# Nanobody mutations against a Thermocladium UPF0033 protein

The target was a UPF0033 domain-containing protein from Thermocladium.

Target sequence: MSQVYEIDVKGVECPQPINAVAKELSKMPIGTQFRIITDNYVCYMMLQRLLKMLGERIDSTTEHEDAEEYEIMATRLM

Starting nanobody, numbered sequentially along the chain: EVQLVESGGGLVQAGGSLGLSCSASGLTVSTYLTGWYRQAPGKQREFVARIYLGGNTEYADTVKGRFTISRDNAKNTVYLQMNSLKPEDTAVYYCSSMNLFGDEYWGQGTLVTVSS

Structure prediction before any mutation:
Amino acid sequence: MSQVYEIDVKGVECPQPINAVAKELSKMPIGTQFRIITDNYVCYMMLQRLLKMLGERIDSTTEHEDAEEYEIMATRLM
Amino acid sequence: EVQLVESGGGLVQAGGSLGLSCSASGLTVSTYLTGWYRQAPGKQREFVARIYLGGNTEYADTVKGRFTISRDNAKNTVYLQMNSLKPEDTAVYYCSSMNLFGDEYWGQGTLVTVSS
């Protein structure tokens, strides 16, 4: 299975994306790869901390400052 | 004000057991990533154990099978049960907690001495 689960939280004010992402994670099997997209730098940083605090693996982060778009690629481990 | 206070350190013979507590005030341990670290004289501080928000745990290879971290949300306390202690476990043990905002807090440390 090579499906990447998409979580788009652009246009959502911080800290609301934190709860939304946590809820989506509870639905994912262990091993699922997922992508989070946000347009808020503070949420981008907080989401990275959330994943670390949950024990999920961050595979990459991408900052598209021209478009105010931030991407986190991660893997569900716990 | 956030405060982490370690307790339970002391002198114990090799092969013995010791339980450490990290009592928190000004923060709620269930919403923090909390862990134990240790520093022996002349060495760098090293990771020992941590408990994630979801309750899963991680251990340094050197303590796996001997140490157990746990959390009691009602008492706002994180514990480290240390069994089968060895002289190389001698160190000052620190509790540390990190929140979603990047704030990181440390306790004062509690000394554990394991005699041979």
């Amino acid at each position: 299975m090579s499906q990447v689960y998409e979580i788009d939280v652009k246009g959502v004010e911080c800290p609301q994306p934190i709860n939304a992402v946590a809820k989506e994670l509870s639905k994912m099997p262990i091993g699922t790869q997922f992508r989070i997209i946000t347009d808020n730098y503070v949420c981008y940083m907080m989401l990275q901390r959330l994943l670390k605090m949950l024990g999920e693996r961050i595979d990459s982060t991408t900052e598209h400052e021209d478009a105010e778009e931030y991407e986190i690629m991660a893997t569900r481990l716990m | 004000e956030v405060q982490l206070v370690e307790s339970g350190g002391g002198l114990v013979q090799a092969g013995g057991s010791l339980g450490l507590s990290c009592s928190a005030s000004g923060l709620t341990v269930s919403t923090y990533l909390t862990g134990w670290y240790r520093q022996a004289p002349g060495k760098q501080r090293e990771f020992v154990a941590r408990i994630y928000l979801g309750g899963n745990t991680e251990y340094a290879d050197t303590v796996k099978g001997r140490f157990t971290i746990s959390r009691d949300n009602a008492k706002n306390t994180v514990y480290l049960q240390m069994n089968s202690l060895k002289p190389e476990d001698t160190a000052v043990y620190y509790c540390s907690s990190m929140n979603l905002f990047g704030d990181e807090y440390w306790g004062q440390g509690t000394l554990v001495t394991v005699s041979s």

All structures and binding effects described here came from computation rather than experiment.

## The CDR2 and CDR3 loops

The first variant carried G54R in CDR2, where the glycine made no consistent contact with the target. Computed binding went up, and this variant became the working design. Arg54 packed against target Leu54, although it also lay near the positive charge of target Arg76. The long side chain probably reached surface that glycine had left unused, which outweighed any repulsion.

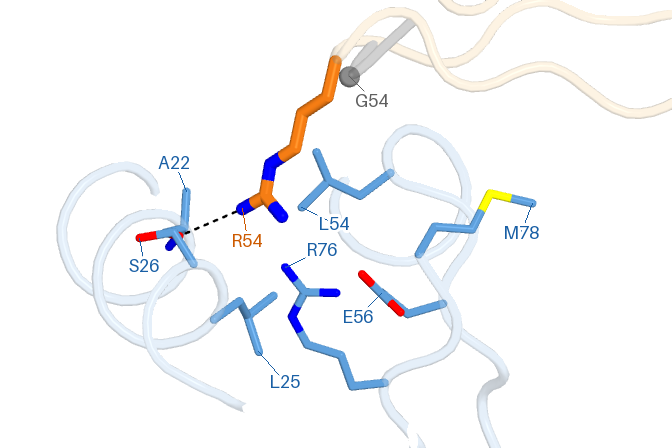
G54R, with the old residue in gray, the new one in orange and target residues, including Leu54, Glu56 and Arg76, in blue. Dashes in these pictures mark polar contacts in a single prediction; the text follows the consensus of the predictions, so the two can differ.

M98V and G102K were then made together in CDR3. Met98 had rested on target Lys52 and Met53, while Gly102 only grazed target Arg49. By the model, this variant was far less likely to bind, and it was set aside. No reliable bound arrangement emerged. Valine may have been too short, or lysine may have been repelled by the target's basic residues, but the two effects could not be separated.

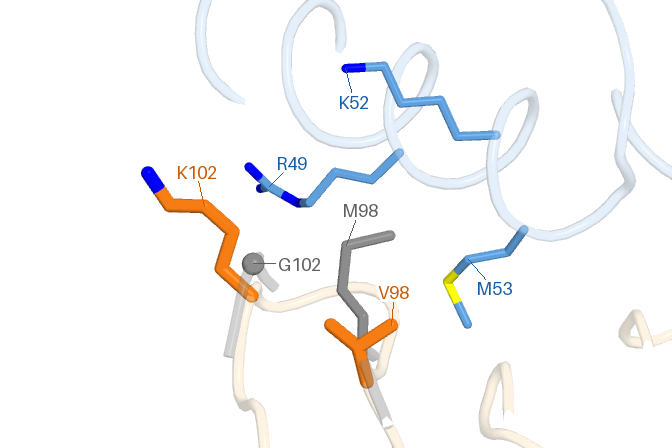
M98V and G102K beside target Arg49, Lys52 and Met53.

M98Y replaced the same methionine, this time alone. The mutation was predicted to be helpful and joined Arg54 in the working design. Tyr98 kept the contacts with target Lys52 and Met53 and extended them to Arg49. An aromatic ring offers a broad face to the hydrocarbon stems of lysine and arginine, which plausibly suited this stretch of helix.

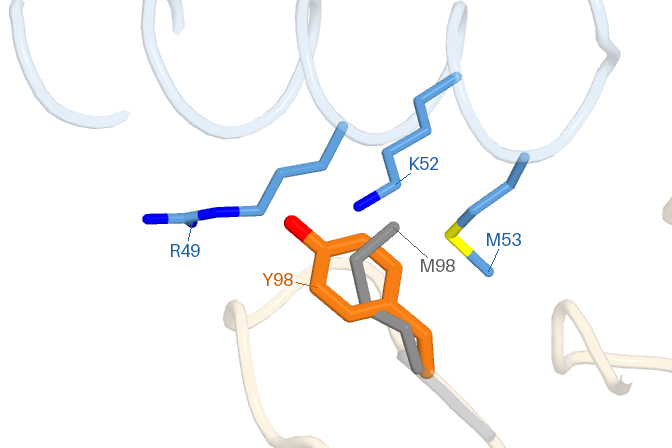
M98Y with target Arg49, Lys52 and Met53.

## CDR1 and CDR3 along the target helix

In CDR1, Leu33 lay against target Lys52 and Met53, and L33W exchanged it for tryptophan. This was expected to reduce affinity greatly, so the leucine stayed. The model could not place the variant on the target with confidence, perhaps because the bulky indole did not fit the space available.

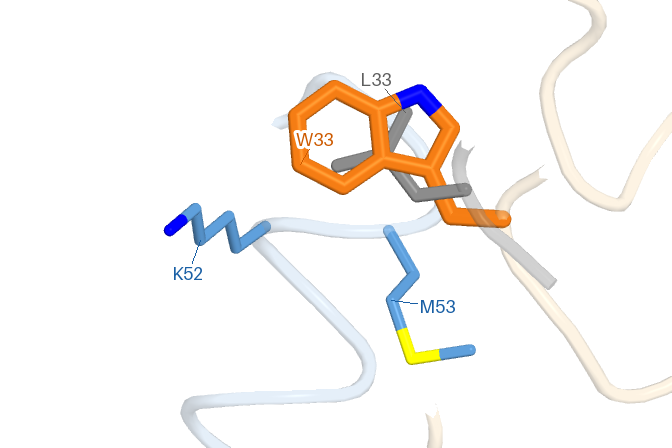
L33W near target Lys52 and Met53.

L33F presented a smaller aromatic ring to the same two target residues. Computed binding fell steeply, and the variant was dropped. Again there was no dependable complex to inspect. Since phenylalanine is hydrophobic like leucine, its size or flat shape was the likelier problem.

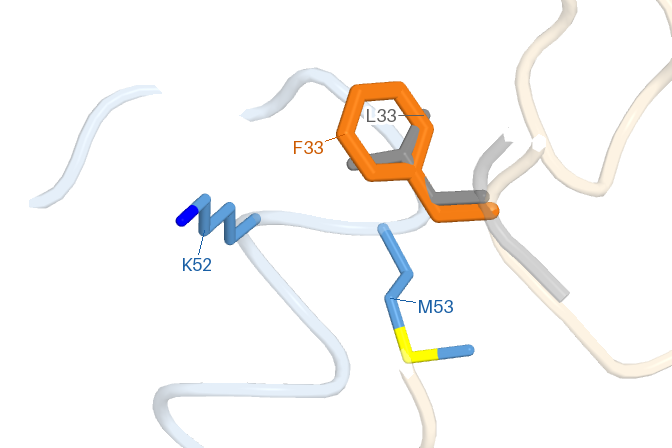
L33F alongside target Lys52 and Met53.

Y98F removed the hydroxyl from the CDR3 tyrosine that covered target Arg49, Lys52 and Met53. The change was predicted to be harmless but brought no gain, and Tyr98 was retained. Phe98 touched the same three residues, suggesting that the ring did most of the work. Elsewhere, a hydrogen bond from binder Asn56 to the backbone of target Met78 disappeared without apparent cost.

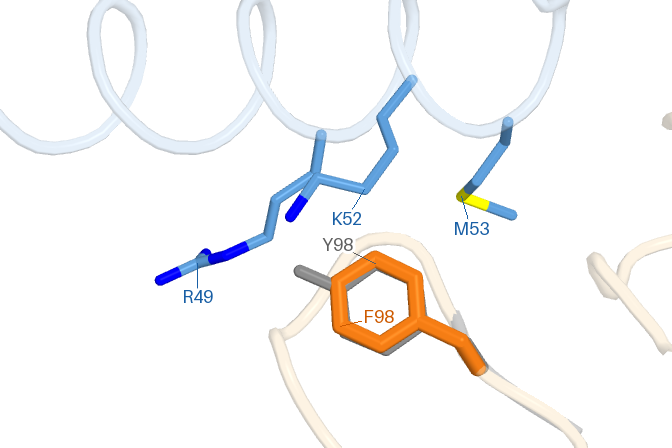
Y98F against target Arg49, Lys52 and Met53.

L100I altered a CDR3 leucine that contacted target Ile18, Leu50 and Met53 and hydrogen-bonded through its backbone to target Arg49. Computed binding stayed about level, so the working design was unchanged. Ile100 kept that bond and the contacts with Leu50 and Met53, giving up Ile18 while packing on Met46 and Arg49. The backbone of binder Phe101 also gained a hydrogen bond to Arg49. This largely nonpolar patch seemed to accept either branched side chain.

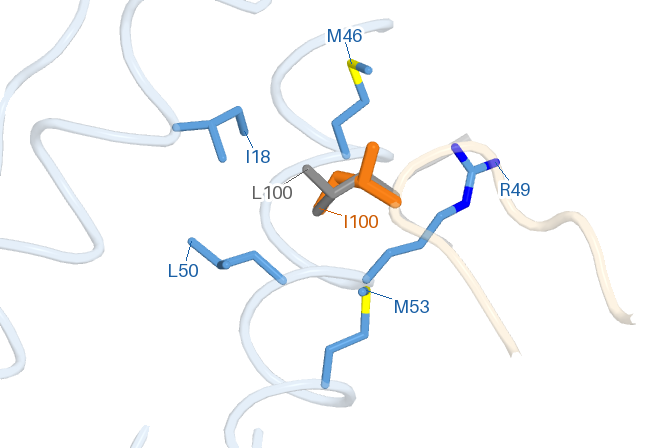
L100I among target Ile18, Met46, Arg49, Leu50 and Met53.

L33G removed the side chain that met target Lys52 and Met53 from CDR1. The mutation was predicted to be very harmful and was not kept. Gly33 scarcely reached Met53, and other parts of the interface loosened too. Binder Arg54 lost a hydrogen bond to the backbone of target Ala22 and its contact with target Ser26, while binder Tyr98 came away from target Arg49. Leu33 therefore appeared to help seat the whole nanobody, in a space that tolerated neither a ring nor a gap.

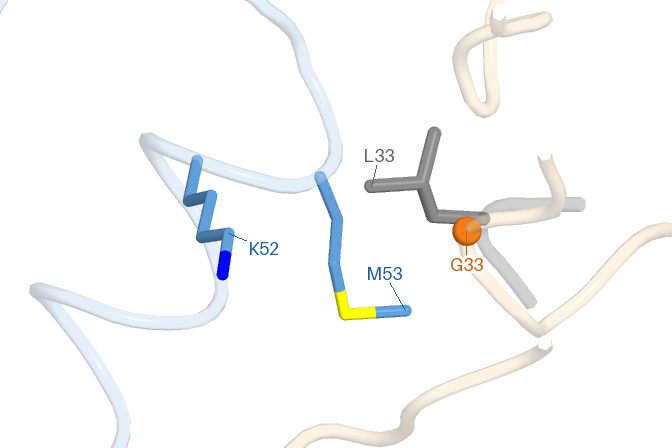
L33G next to target Lys52 and Met53.

F101L changed the CDR3 phenylalanine that leaned on target Met46. By the model, the variant was about as likely to bind as the working design, which kept Phe101. Leu101 only brushed Met46 and Arg49. Because thinning this contact cost so little, the ring was probably a minor contributor.

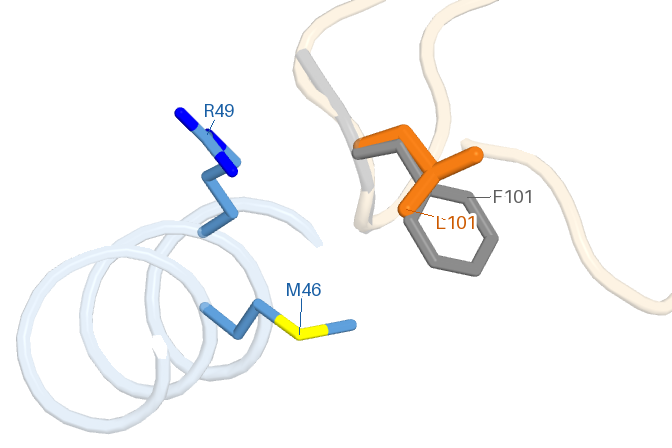
F101L with target Met46 and Arg49.

## The surface around target Met53

The next variant combined L33F with L53Y in CDR2. Leu33 had touched target Lys52 and Met53, and binder Leu53 had packed on target Met53 and Leu54, with a hydrogen bond joining its backbone to that of Met53. Computed binding went down sharply, and neither mutation was adopted. No credible docked structure was obtained. L33F alone had produced a similar loss, so little could be learned about tyrosine at position 53.

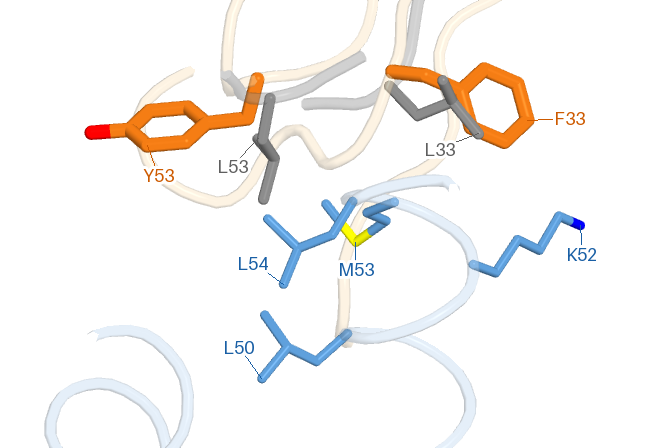
L53Y and L33F laid onto the working design's pose, with target Leu50, Lys52, Met53 and Leu54.

L33K placed a lysine where leucine had contacted target Lys52 and Met53. A large reduction in affinity was expected, and Leu33 remained. The model found no convincing way to bind the variant. A positive charge beside target Lys52 would be unfavorable, and the flexible chain may also have been a poor substitute for leucine's compact, nonpolar shape.

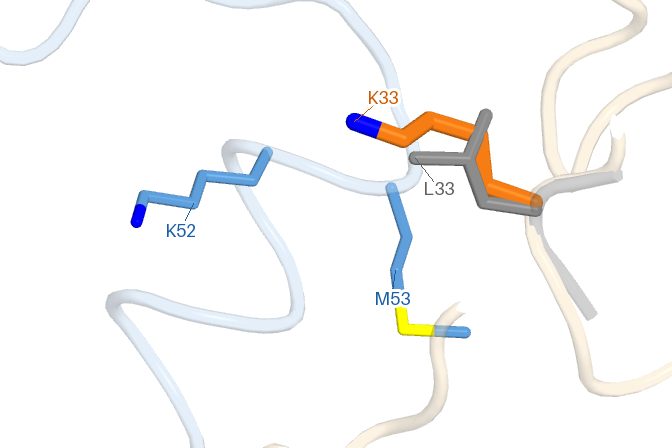
L33K close to target Lys52 and Met53.

Y98E and G102Q were introduced together in CDR3, replacing the ring that spanned target Arg49, Lys52 and Met53 and the glycine that skimmed Arg49. The pair was predicted to be harmful and was discarded. Glu98 formed a salt bridge with Lys52 and Gln102 packed against Arg49, but the broad aromatic contact was gone. The new interactions may not have made up for it, although this variant alone could not show which mutation was responsible.

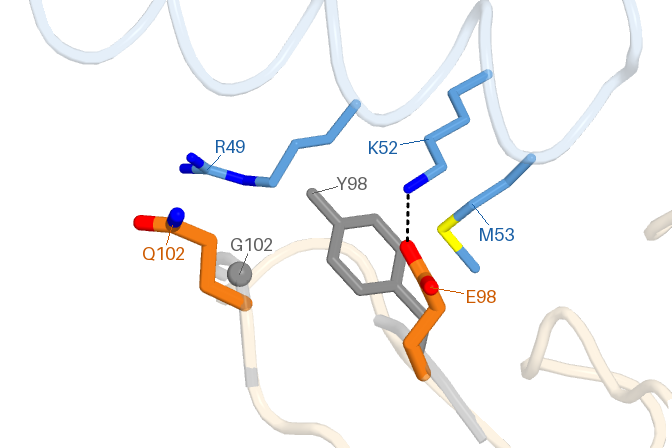
Y98E and G102Q facing target Arg49, Lys52 and Met53.

L33E was paired with Y52W in CDR2. The leucine had sat against target Lys52 and Met53, and binder Tyr52 had covered target Met53, Leu54, Gly55 and Met78. The variant was much less likely to bind, by the model, and the working design stood. Its position on the target could not be predicted reliably. Glutamate might in principle have paired with target Lys52, but the other replacements of Leu33 made it a plausible cause of the loss. The effect of the tryptophan remained unknown.

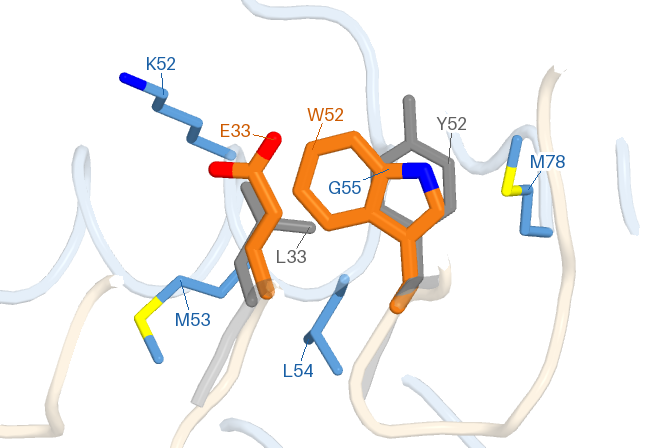
Y52W and L33E superimposed on the working design's pose, with target Lys52, Met53, Leu54, Gly55 and Met78.

## The helix end and its flanks

L53K in CDR2 was combined with F101W in CDR3. Binder Leu53 had contacted target Met53 and Leu54, and Phe101 had rested on target Met46. Together the mutations were expected to reduce affinity severely, and both were left behind. Lys53 preserved the backbone hydrogen bond to Met53 and the contact with Leu54 but no longer packed against Met53, while Trp101 still touched Met46. Lost packing and a charge on a nonpolar surface pointed toward the lysine, though a cost from the larger ring at position 101 could not be excluded.

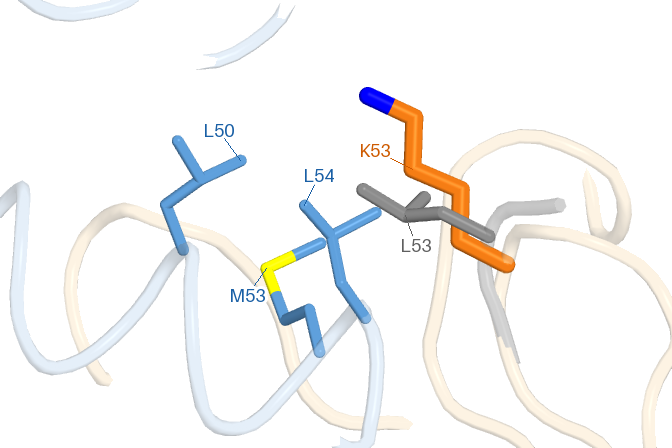
L53K beside target Leu50, Met53 and Leu54.

Another variant carried Y32Q in CDR1 and Y52F in CDR2. Tyr32 had made only glancing contact with target Met53, whereas Tyr52 lay across target Met53, Leu54, Gly55 and Met78. This combination was expected to enhance affinity, and both mutations entered the working design alongside Arg54 and Tyr98. Gln32 and Phe52 touched the same residues as their predecessors, and binder Asn56 lost its hydrogen bond to the backbone of target Met78. The contacts thus did not explain the gain. Phenylalanine may have suited the nonpolar surface, but neither mutation was tested alone.

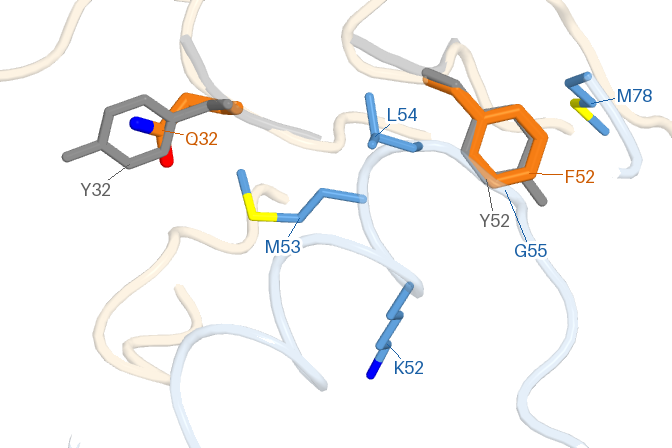
Y52F and Y32Q with target Lys52, Met53, Leu54, Gly55 and Met78.

Y98D substituted aspartate for the tyrosine lying over target Arg49, Lys52 and Met53. Computed binding went down, and the tyrosine was kept. Like glutamate before it, Asp98 formed a salt bridge with Lys52 in place of the ring's packing. As a single mutation, it gave clearer evidence that charge pairing here was worth less than covering the three side chains.

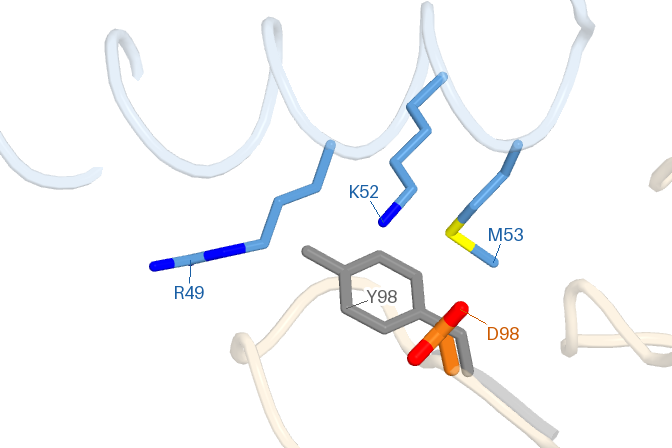
Y98D near target Arg49, Lys52 and Met53.

## The interface as a whole

The best design overall carried Y32Q, Y52F, G54R and M98Y. By the model, it was far more likely to bind than the starting nanobody, and its interface was predicted with confidence.

Final sequence: EVQLVESGGGLVQAGGSLGLSCSASGLTVSTQLTGWYRQAPGKQREFVARIFLRGNTEYADTVKGRFTISRDNAKNTVYLQMNSLKPEDTAVYYCSSYNLFGDEYWGQGTLVTVSS

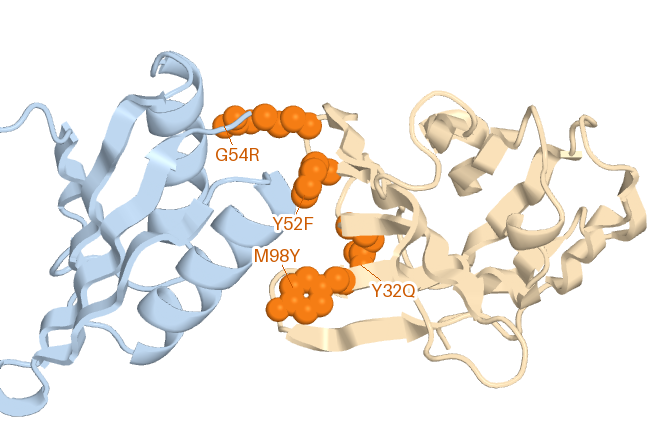
The final complex, with the target in pale blue, the nanobody in pale orange and the side chains that differ from the start as orange spheres.

The modelled interface centered on target Met53, which was contacted by binder Leu33, Phe52, Leu53, Tyr98 and Leu100. Binder Arg54 extended it, packing on target Leu54, hydrogen-bonding to the backbones of target Ala22 and Met78 and forming a salt bridge with target Glu56, despite the nearby Arg76.

The predictions favored a close, mostly nonpolar fit around this helix. On the binder, they favored leucine at position 33, arginine over glycine at 54, and tyrosine or phenylalanine at 98, across target Arg49, Lys52 and Met53. Position 100 accepted leucine or isoleucine, and position 101 phenylalanine or leucine. Phenylalanine at 52 with glutamine at 32 was favored as a pair. Leucine remained the safest choice at 53, although its replacements were tested only in combination.

The predictions weighed most heavily against making position 33 aromatic, charged or empty. They also disfavored trading the ring at 98 for an acidic side chain, even one that formed a salt bridge with the target.